Interviewer: What surface of the target does the binder cover?

Designer: A mostly helical face of a STAS domain-containing protein from a Planctomycetaceae bacterium, with hydrophobic side chains bordered by polar and charged ones. The binder, an 84-residue minibinder, lays two helices across it. All structures and binding effects here are computed predictions, not laboratory measurements.

Interviewer: The target sequence is: MADKDLVTTEVVDGVTILSFSANQVSLTESVMPLVSSAFLAAADADPPKVVLDMGNVAFFSSSFIEVMFRLWNRINKCENSGFAISGLNAYCKEILEVTNLTTVWNVYSTRDEAVAALRDA

The starting binder is: SERRRELLRRILLKRTAIDIIRRQLAVVREEIEEVRENGGDDEGGSKASRRQYAQLLKIMGAMERNLEKLEREIEKAERELAAA

A model of the two together, with the target as the first chain:
């Protein structure tokens, strides 16, 4: 059985919430197969409305951003879909800002704000 | 010194961002081709497919411009570091 403990999946009001169970997670190449599998499975909802809660993430590599983009792109092909990010620490937020990915993806301070945005869309 | 450390931090952050953008450009270009093959660049394609194609082209252009900008900013920061 794949180690699902790293990535936690919840559904609240038709919104799938992806989060991480360990505190201060480093999202590096070694865990990407597990992360990728869980993320792409979340895109199978109908319609796919996904919140990625980064609240426990200390650091991520470029391979994680690729996994995020593939998730977003798959979701974005569907009608009534949505993708939002919450809980970024200062470093992770600065990376997304400098790469201009905050212009592609909606970022919220809290999980609840992100869920509300997608629920109400 | 504090200035030298800040310059090094900015260079490292921007180099990380460049690696991310280059990796993402490869993915975006691949996806553009897939959507194009599904009629995204054609009036006969679905509305959703045409919207996605236009959006991906915009994203690709923005990433290319940001890559060039970051490369110039790193060159400037490296010159400042050498002078410090």
């Amino acid at each position: 059985m794949a180690d699902k403990d790293l990535v936690t999946t919840e559904v609240v009001d038709g919104v799938t919430i992806l989060s991480f169970s360990a505190n201060q997670v480093s999202l590096t190449e070694s865990v990407m197969p597990l992360v990728s599998s869980a993320f792409l499975a979340a895109a199978d909802a109908d319609p796919p409305k996904v919140v990625l809660d980064m609240g426990n993430v200390a650091f991520f590599s470029s391979s994680f951003i690729e996994v995020m983009f593939r998730l977003w792109n798959r979701i974005n092909k569907c009608e009534n879909s949505g993708f939002a990010i919450s809980g970024l620490n200062a470093y992770c937020k600065e990376i997304l800002e400098v790469t201009n990915l905050t212009t592609v993806w909606n970022v919220y301070s809290t999980r609840d704000e992100a869920v509300a945005a997608l629920r109400d869309a | 010194s504090e200035r030298r450390r800040e310059l090094l931090r900015r260079i490292l952050l921007k180099r990380t961002a460049i690696d991310i953008i280059r990796r993402q450009l490869a993915v975006v270009r691949e996806e553009i081709e897939e959507v194009r093959e599904n009629g995204g660049d054609d009036e006969g394609g679905s509305k959703a497919s045409r919207r996605q194609y236009a959006q991906l082209l915009k994203i690709m252009g923005a990433m290319e411009r940001n890559l060039e900008k970051l490369e110039r900013e790193i060159e400037k920061a490296e010159r400042e570091l050498a002078a410090a």

Each trial is compared with the parent sequence, the best design up to that point. Does the binder substitution Q24E favour binding or disfavour it?

Designer: It is predicted to disfavour it. Gln24, in the binder's first helix, lies against the target's Ile65 and Phe69 and hydrogen-bonds to the Ile65 backbone. Glutamate keeps those neighbours and reaches Leu101, but loses the bond. The likely cost is a charge in hydrophobic surroundings, with no amide to donate to the backbone.

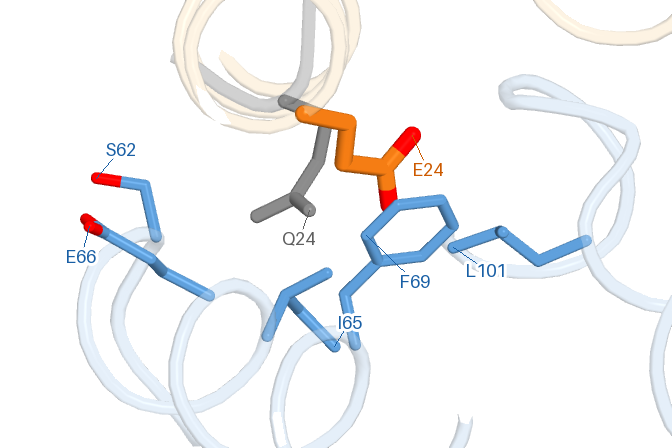
Q24E beside target Ser62, Ile65, Glu66, Phe69 and Leu101, with the old side chain gray, the new one orange and target residues blue. Each close-up shows one of several predicted models, with close polar atoms joined by dashes; the text counts only contacts that most of the models share.

Interviewer: What is the net effect of L13R?

Designer: A large predicted loss in binding. Leu13, also in the first helix, nestles against the target's Tyr91, Glu94 and Ile95. With arginine the binder cannot be placed reliably, so its new contacts are unknown. Presumably this largely hydrophobic patch accommodates a charged group poorly, even with Glu94 nearby.

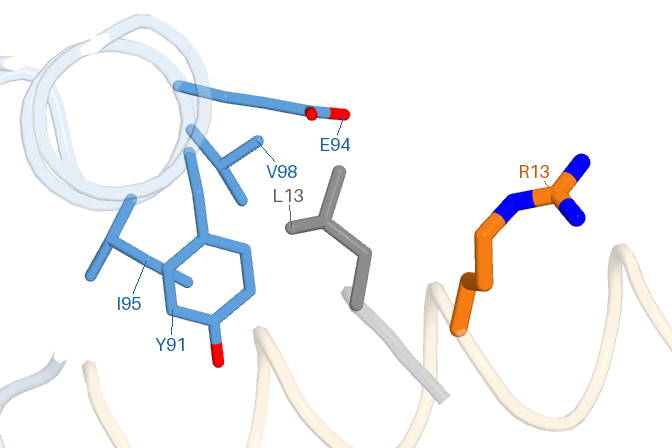
L13R with target Tyr91, Glu94, Ile95 and Val98.

Interviewer: Compared with the parent sequence, does E31Q improve binding?

Designer: No, predicted binding declines. Glu31, further along that helix, rests against the target's Asn73 and hydrogen-bonds to it, whereas glutamine only grazes it. The two are similar in size, which suggests that the carboxylate matters, perhaps as a stronger hydrogen-bond acceptor.

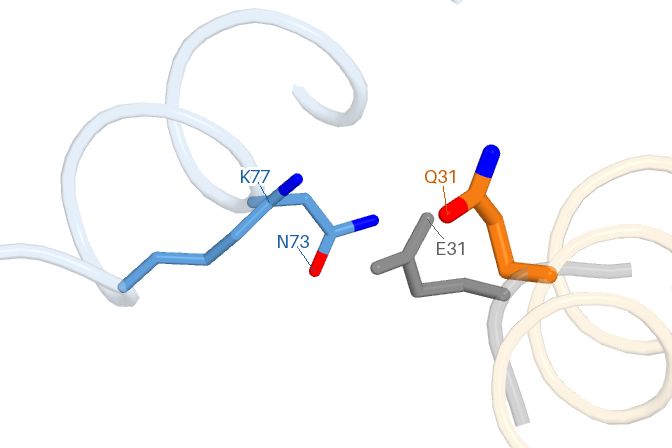
E31Q with target Asn73 and Lys77.

Interviewer: Does the binder hold the target better with R23A?

Designer: No, worse, in the prediction. Arg23, in the first helix, lies along the target's Ser62 and Ser63, hydrogen-bonds to Ser62 and forms a salt bridge with Glu66. Alanine hardly reaches Ser62. The binder's Asp19 also loses its bond to Ser62, and Val27 its contact with Phe69. The position seems to need a long side chain with a polar end.

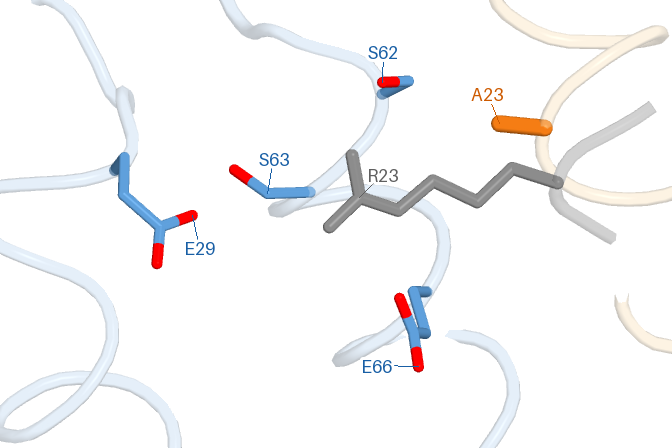
R23A with target Glu29, Ser62, Ser63 and Glu66.

Interviewer: What is the effect of T16H on binding?

Designer: Positive, as modelled. Thr16, in the first helix, contacts only the target's Ile95. Histidine keeps that contact, meets the rings of Phe59 and Tyr91, and hydrogen-bonds to Tyr91 and the Phe60 backbone. A ring with polar nitrogens seems well suited to this aromatic site beside a loop. Although binder Arg23 loses its bond to Ser62, the T16H design becomes the parent sequence.

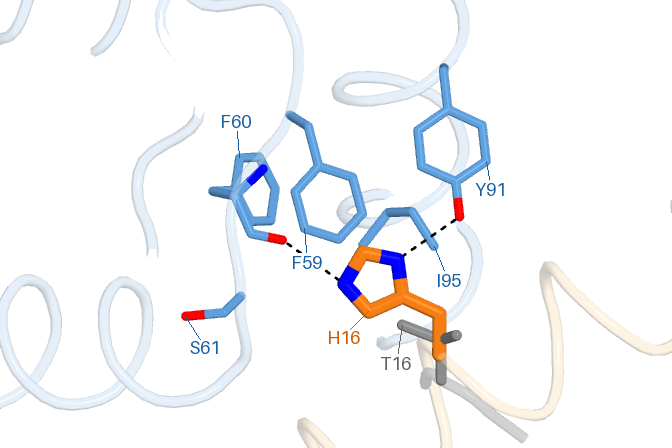
T16H with target Phe59, Phe60, Ser61, Tyr91 and Ile95.

Interviewer: Does R23Y help binding or hinder it?

Designer: Neither, the prediction suggests. In this parent, Arg23 forms salt bridges with the target's Glu29 and Glu66. Tyrosine gives those up, but still covers Ser62 and Ser63 and hydrogen-bonds to Glu66. Taken with the alanine result, this implies that reach and a polar partner for Glu66 matter more than positive charge. The parent keeps arginine.

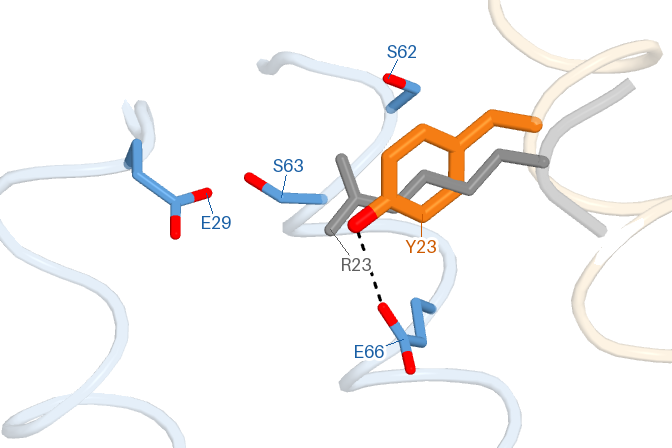
R23Y with target Glu29, Ser62, Ser63 and Glu66.

Interviewer: What is the net result of L13F?

Designer: No net change in computed binding. Phenylalanine meets the same target residues that leucine does in this parent: Tyr91, Glu94, Ile95 and Val98. The patch apparently accepts either hydrophobic shape, in contrast to arginine, without rewarding extra bulk. Leucine stays.

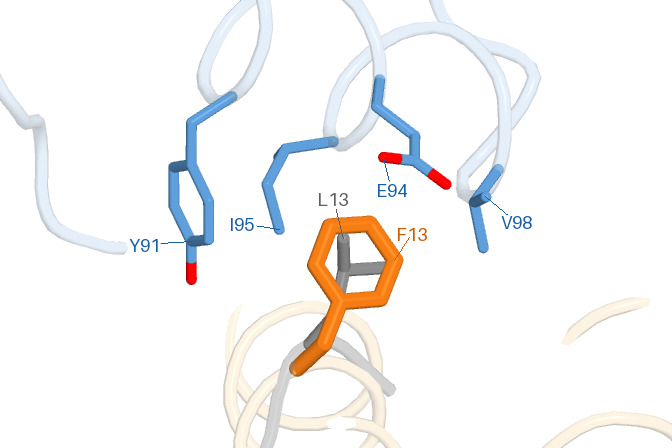
L13F with target Tyr91, Glu94, Ile95 and Val98.

Interviewer: Is the E30Q version an improvement on the parent sequence?

Designer: No, predicted binding is on a par. Glu30, in the first helix, forms a salt bridge with the target's Arg70, which glutamine merely brushes. That pair seems to contribute little, perhaps because water competes for both charges. The substitution is not kept.

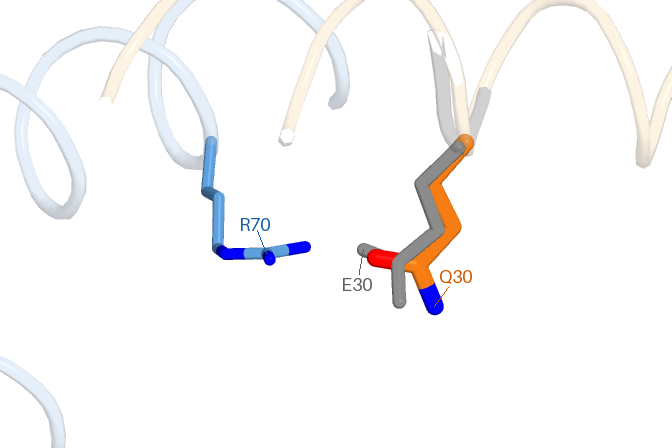
E30Q with target Arg70.

Interviewer: Does the binder do better with D19E?

Designer: No, it is expected to bind about the same. Asp19, in the first helix, hydrogen-bonds to the target's Ser62. The longer glutamate leans against that serine without the bond, so the bond appears dispensable. The parent is unchanged.

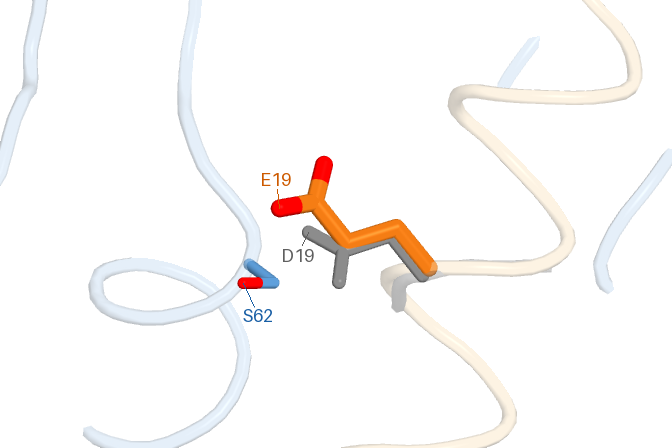
D19E with target Ser62.

Interviewer: How would you sum up the effect of Q52M?

Designer: Neutral for predicted binding. Gln52, in the binder's second helix, hydrogen-bonds to the target's Asn73. Methionine trades that bond for nonpolar contact with Asn73 and Asn76, apparently an even exchange. It is not carried forward.

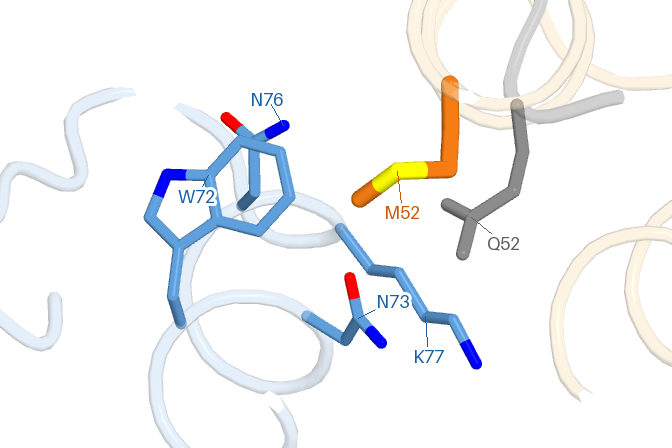
Q52M with target Trp72, Asn73, Asn76 and Lys77.

Interviewer: Does Q52H favour binding or disfavour it?

Designer: The prediction favours it. Where glutamine only bonds to the target's Asn73, histidine fits against Trp72, Asn73, Asn76 and Lys77 and hydrogen-bonds to both asparagines. It plausibly gains by combining close packing with polar bonds, while glutamine and methionine each mainly offer one or the other. Nearby, binder Ala48 meets Lys77 and Cys78, and binder Glu31 moves its salt bridge from Arg70 to Lys77. The parent sequence is now T16H/Q52H.

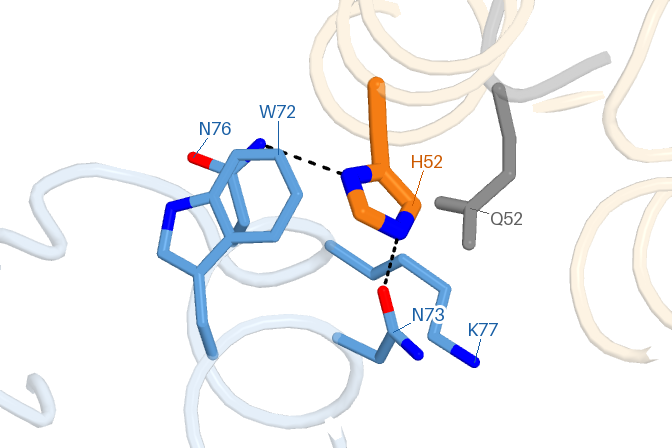
Q52H with target Trp72, Asn73, Asn76 and Lys77.

Interviewer: What is the net effect of altering that parent with H52D?

Designer: A net loss in modelled binding. Aspartate keeps none of histidine's contacts and finds no lasting partner. The first helix loosens too: binder Val27 and Glu30 lose the target's Arg70, and Val28 loses Phe69. Aspartate is probably too short, and its charge ill suited to lying beside Trp72. Histidine stays.

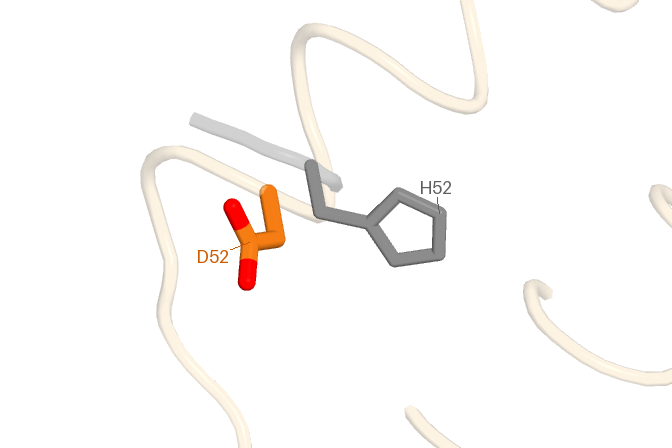
H52D, with the old binder laid onto the new pose and no target residue close enough to draw.

Interviewer: Against the parent sequence, does I59V improve binding?

Designer: No, predicted binding is level. Ile59, in the second helix, touches the target's Phe69, Trp72 and Val104, while the smaller valine retains only Val104. The contacts don't explain why that costs so little. Isoleucine remains.

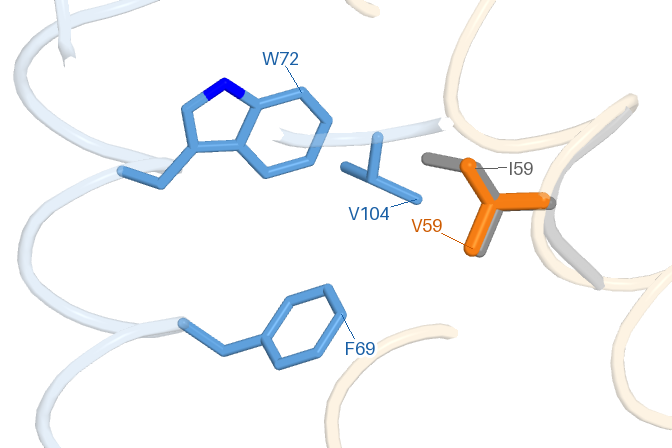
I59V with target Phe69, Trp72 and Val104.

Interviewer: Does the binder bind better with K47R?

Designer: No, about the same, as computed. Lys47, in the second helix, only skims the target's Glu79, and so does arginine. Exchanging positive side chains at the fringe seems to matter little, and lysine stays.

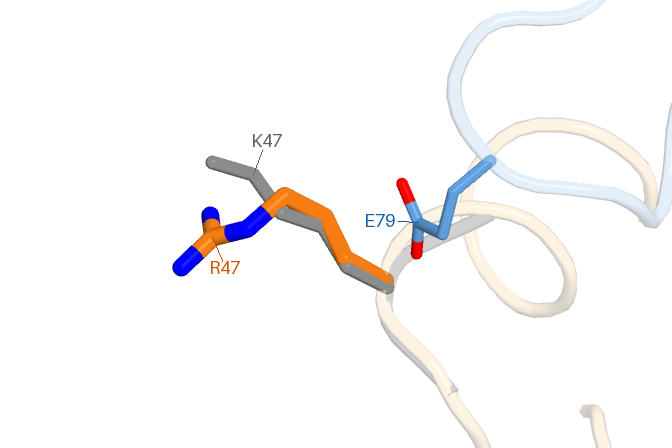
K47R with target Glu79.

Interviewer: What does G61P do to binding?

Designer: Neutral is the prediction. Neither glycine nor proline at this second-helix position keeps in touch with the target. Elsewhere, binder His16 loses Tyr91 and meets Ser61, and Gln24 reaches Leu101. Proline usually strains a helix, so this result is no recommendation for it. The parent keeps glycine.

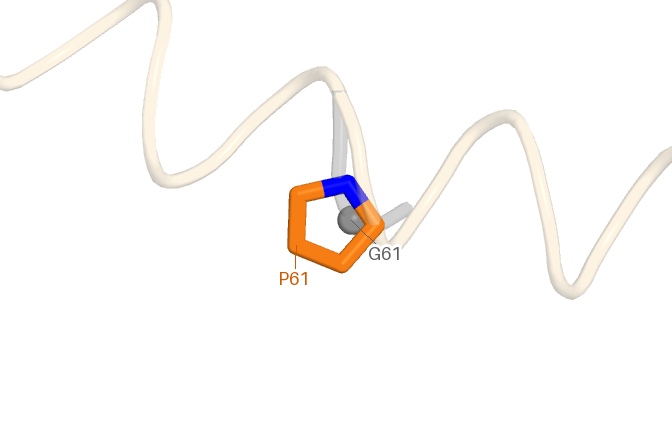
G61P, with no target residue close enough to draw.

Interviewer: Does A17G work for binding or against it?

Designer: Neither, by the prediction. Ala17, in the first helix, lightly touches the target's Ile95, Val98 and Thr99, and glycine just grazes Thr99. Binder His16 again exchanges Tyr91 for Ser61. The methyl group seems to add little, and the Tyr91 contact may not be essential to histidine's benefit. Alanine is retained.

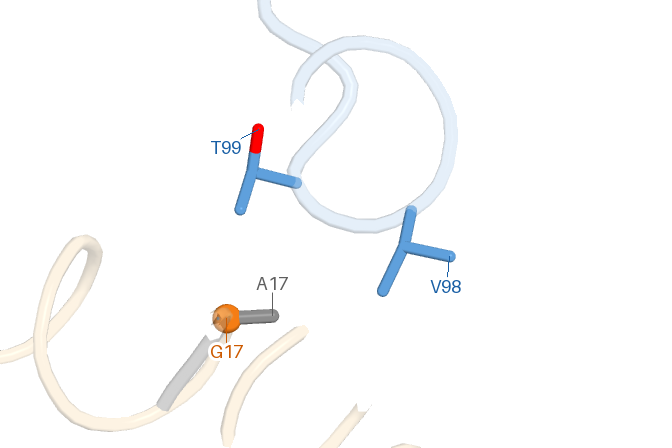
A17G with target Val98 and Thr99.

Interviewer: Which design comes out best overall?

Designer: T16H/Q52H, which has a confidently modelled interface and is predicted to bind far better than the starting design. Its sequence is: SERRRELLRRILLKRHAIDIIRRQLAVVREEIEEVRENGGDDEGGSKASRRHYAQLLKIMGAMERNLEKLEREIEKAERELAAA

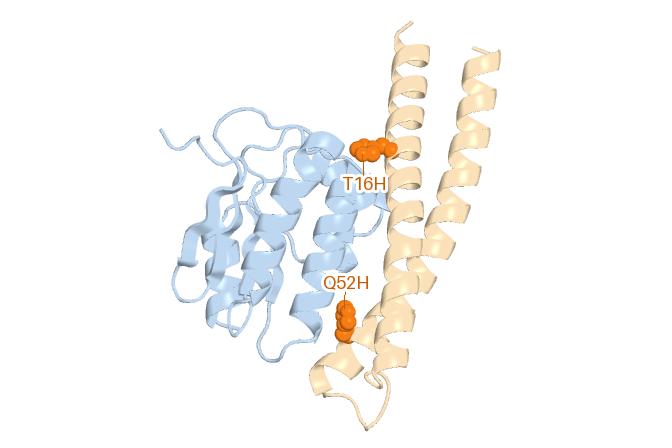
The final complex, with the target pale blue, the binder pale orange and the side chains changed by T16H/Q52H as orange spheres.

Interviewer: What does this target want from a binder?

Designer: The predictions favour side chains that pack and hydrogen-bond together at two sites: binder His16 by the target's Phe59, Phe60 and Tyr91, and binder His52 by Trp72, Asn73 and Asn76. They also favour a hydrophobic residue at binder position 13, a neutral amide at 24, a carboxylate at 31, and a long, polar-tipped residue at 23 to reach the target's Glu66.

Binder Ile20, Ile21, Val27, Val28 and Leu70 supply further hydrophobic contact, and Gln55 and Asn66 add hydrogen bonds, though no trial tests them. Positions 17, 19, 30, 47, 59 and 61 tolerate the substitutions tried, without predicted gain. What the predictions disfavour is arginine at 13 above all, along with glutamate at 24, glutamine at 31, alanine at 23 and aspartate at 52.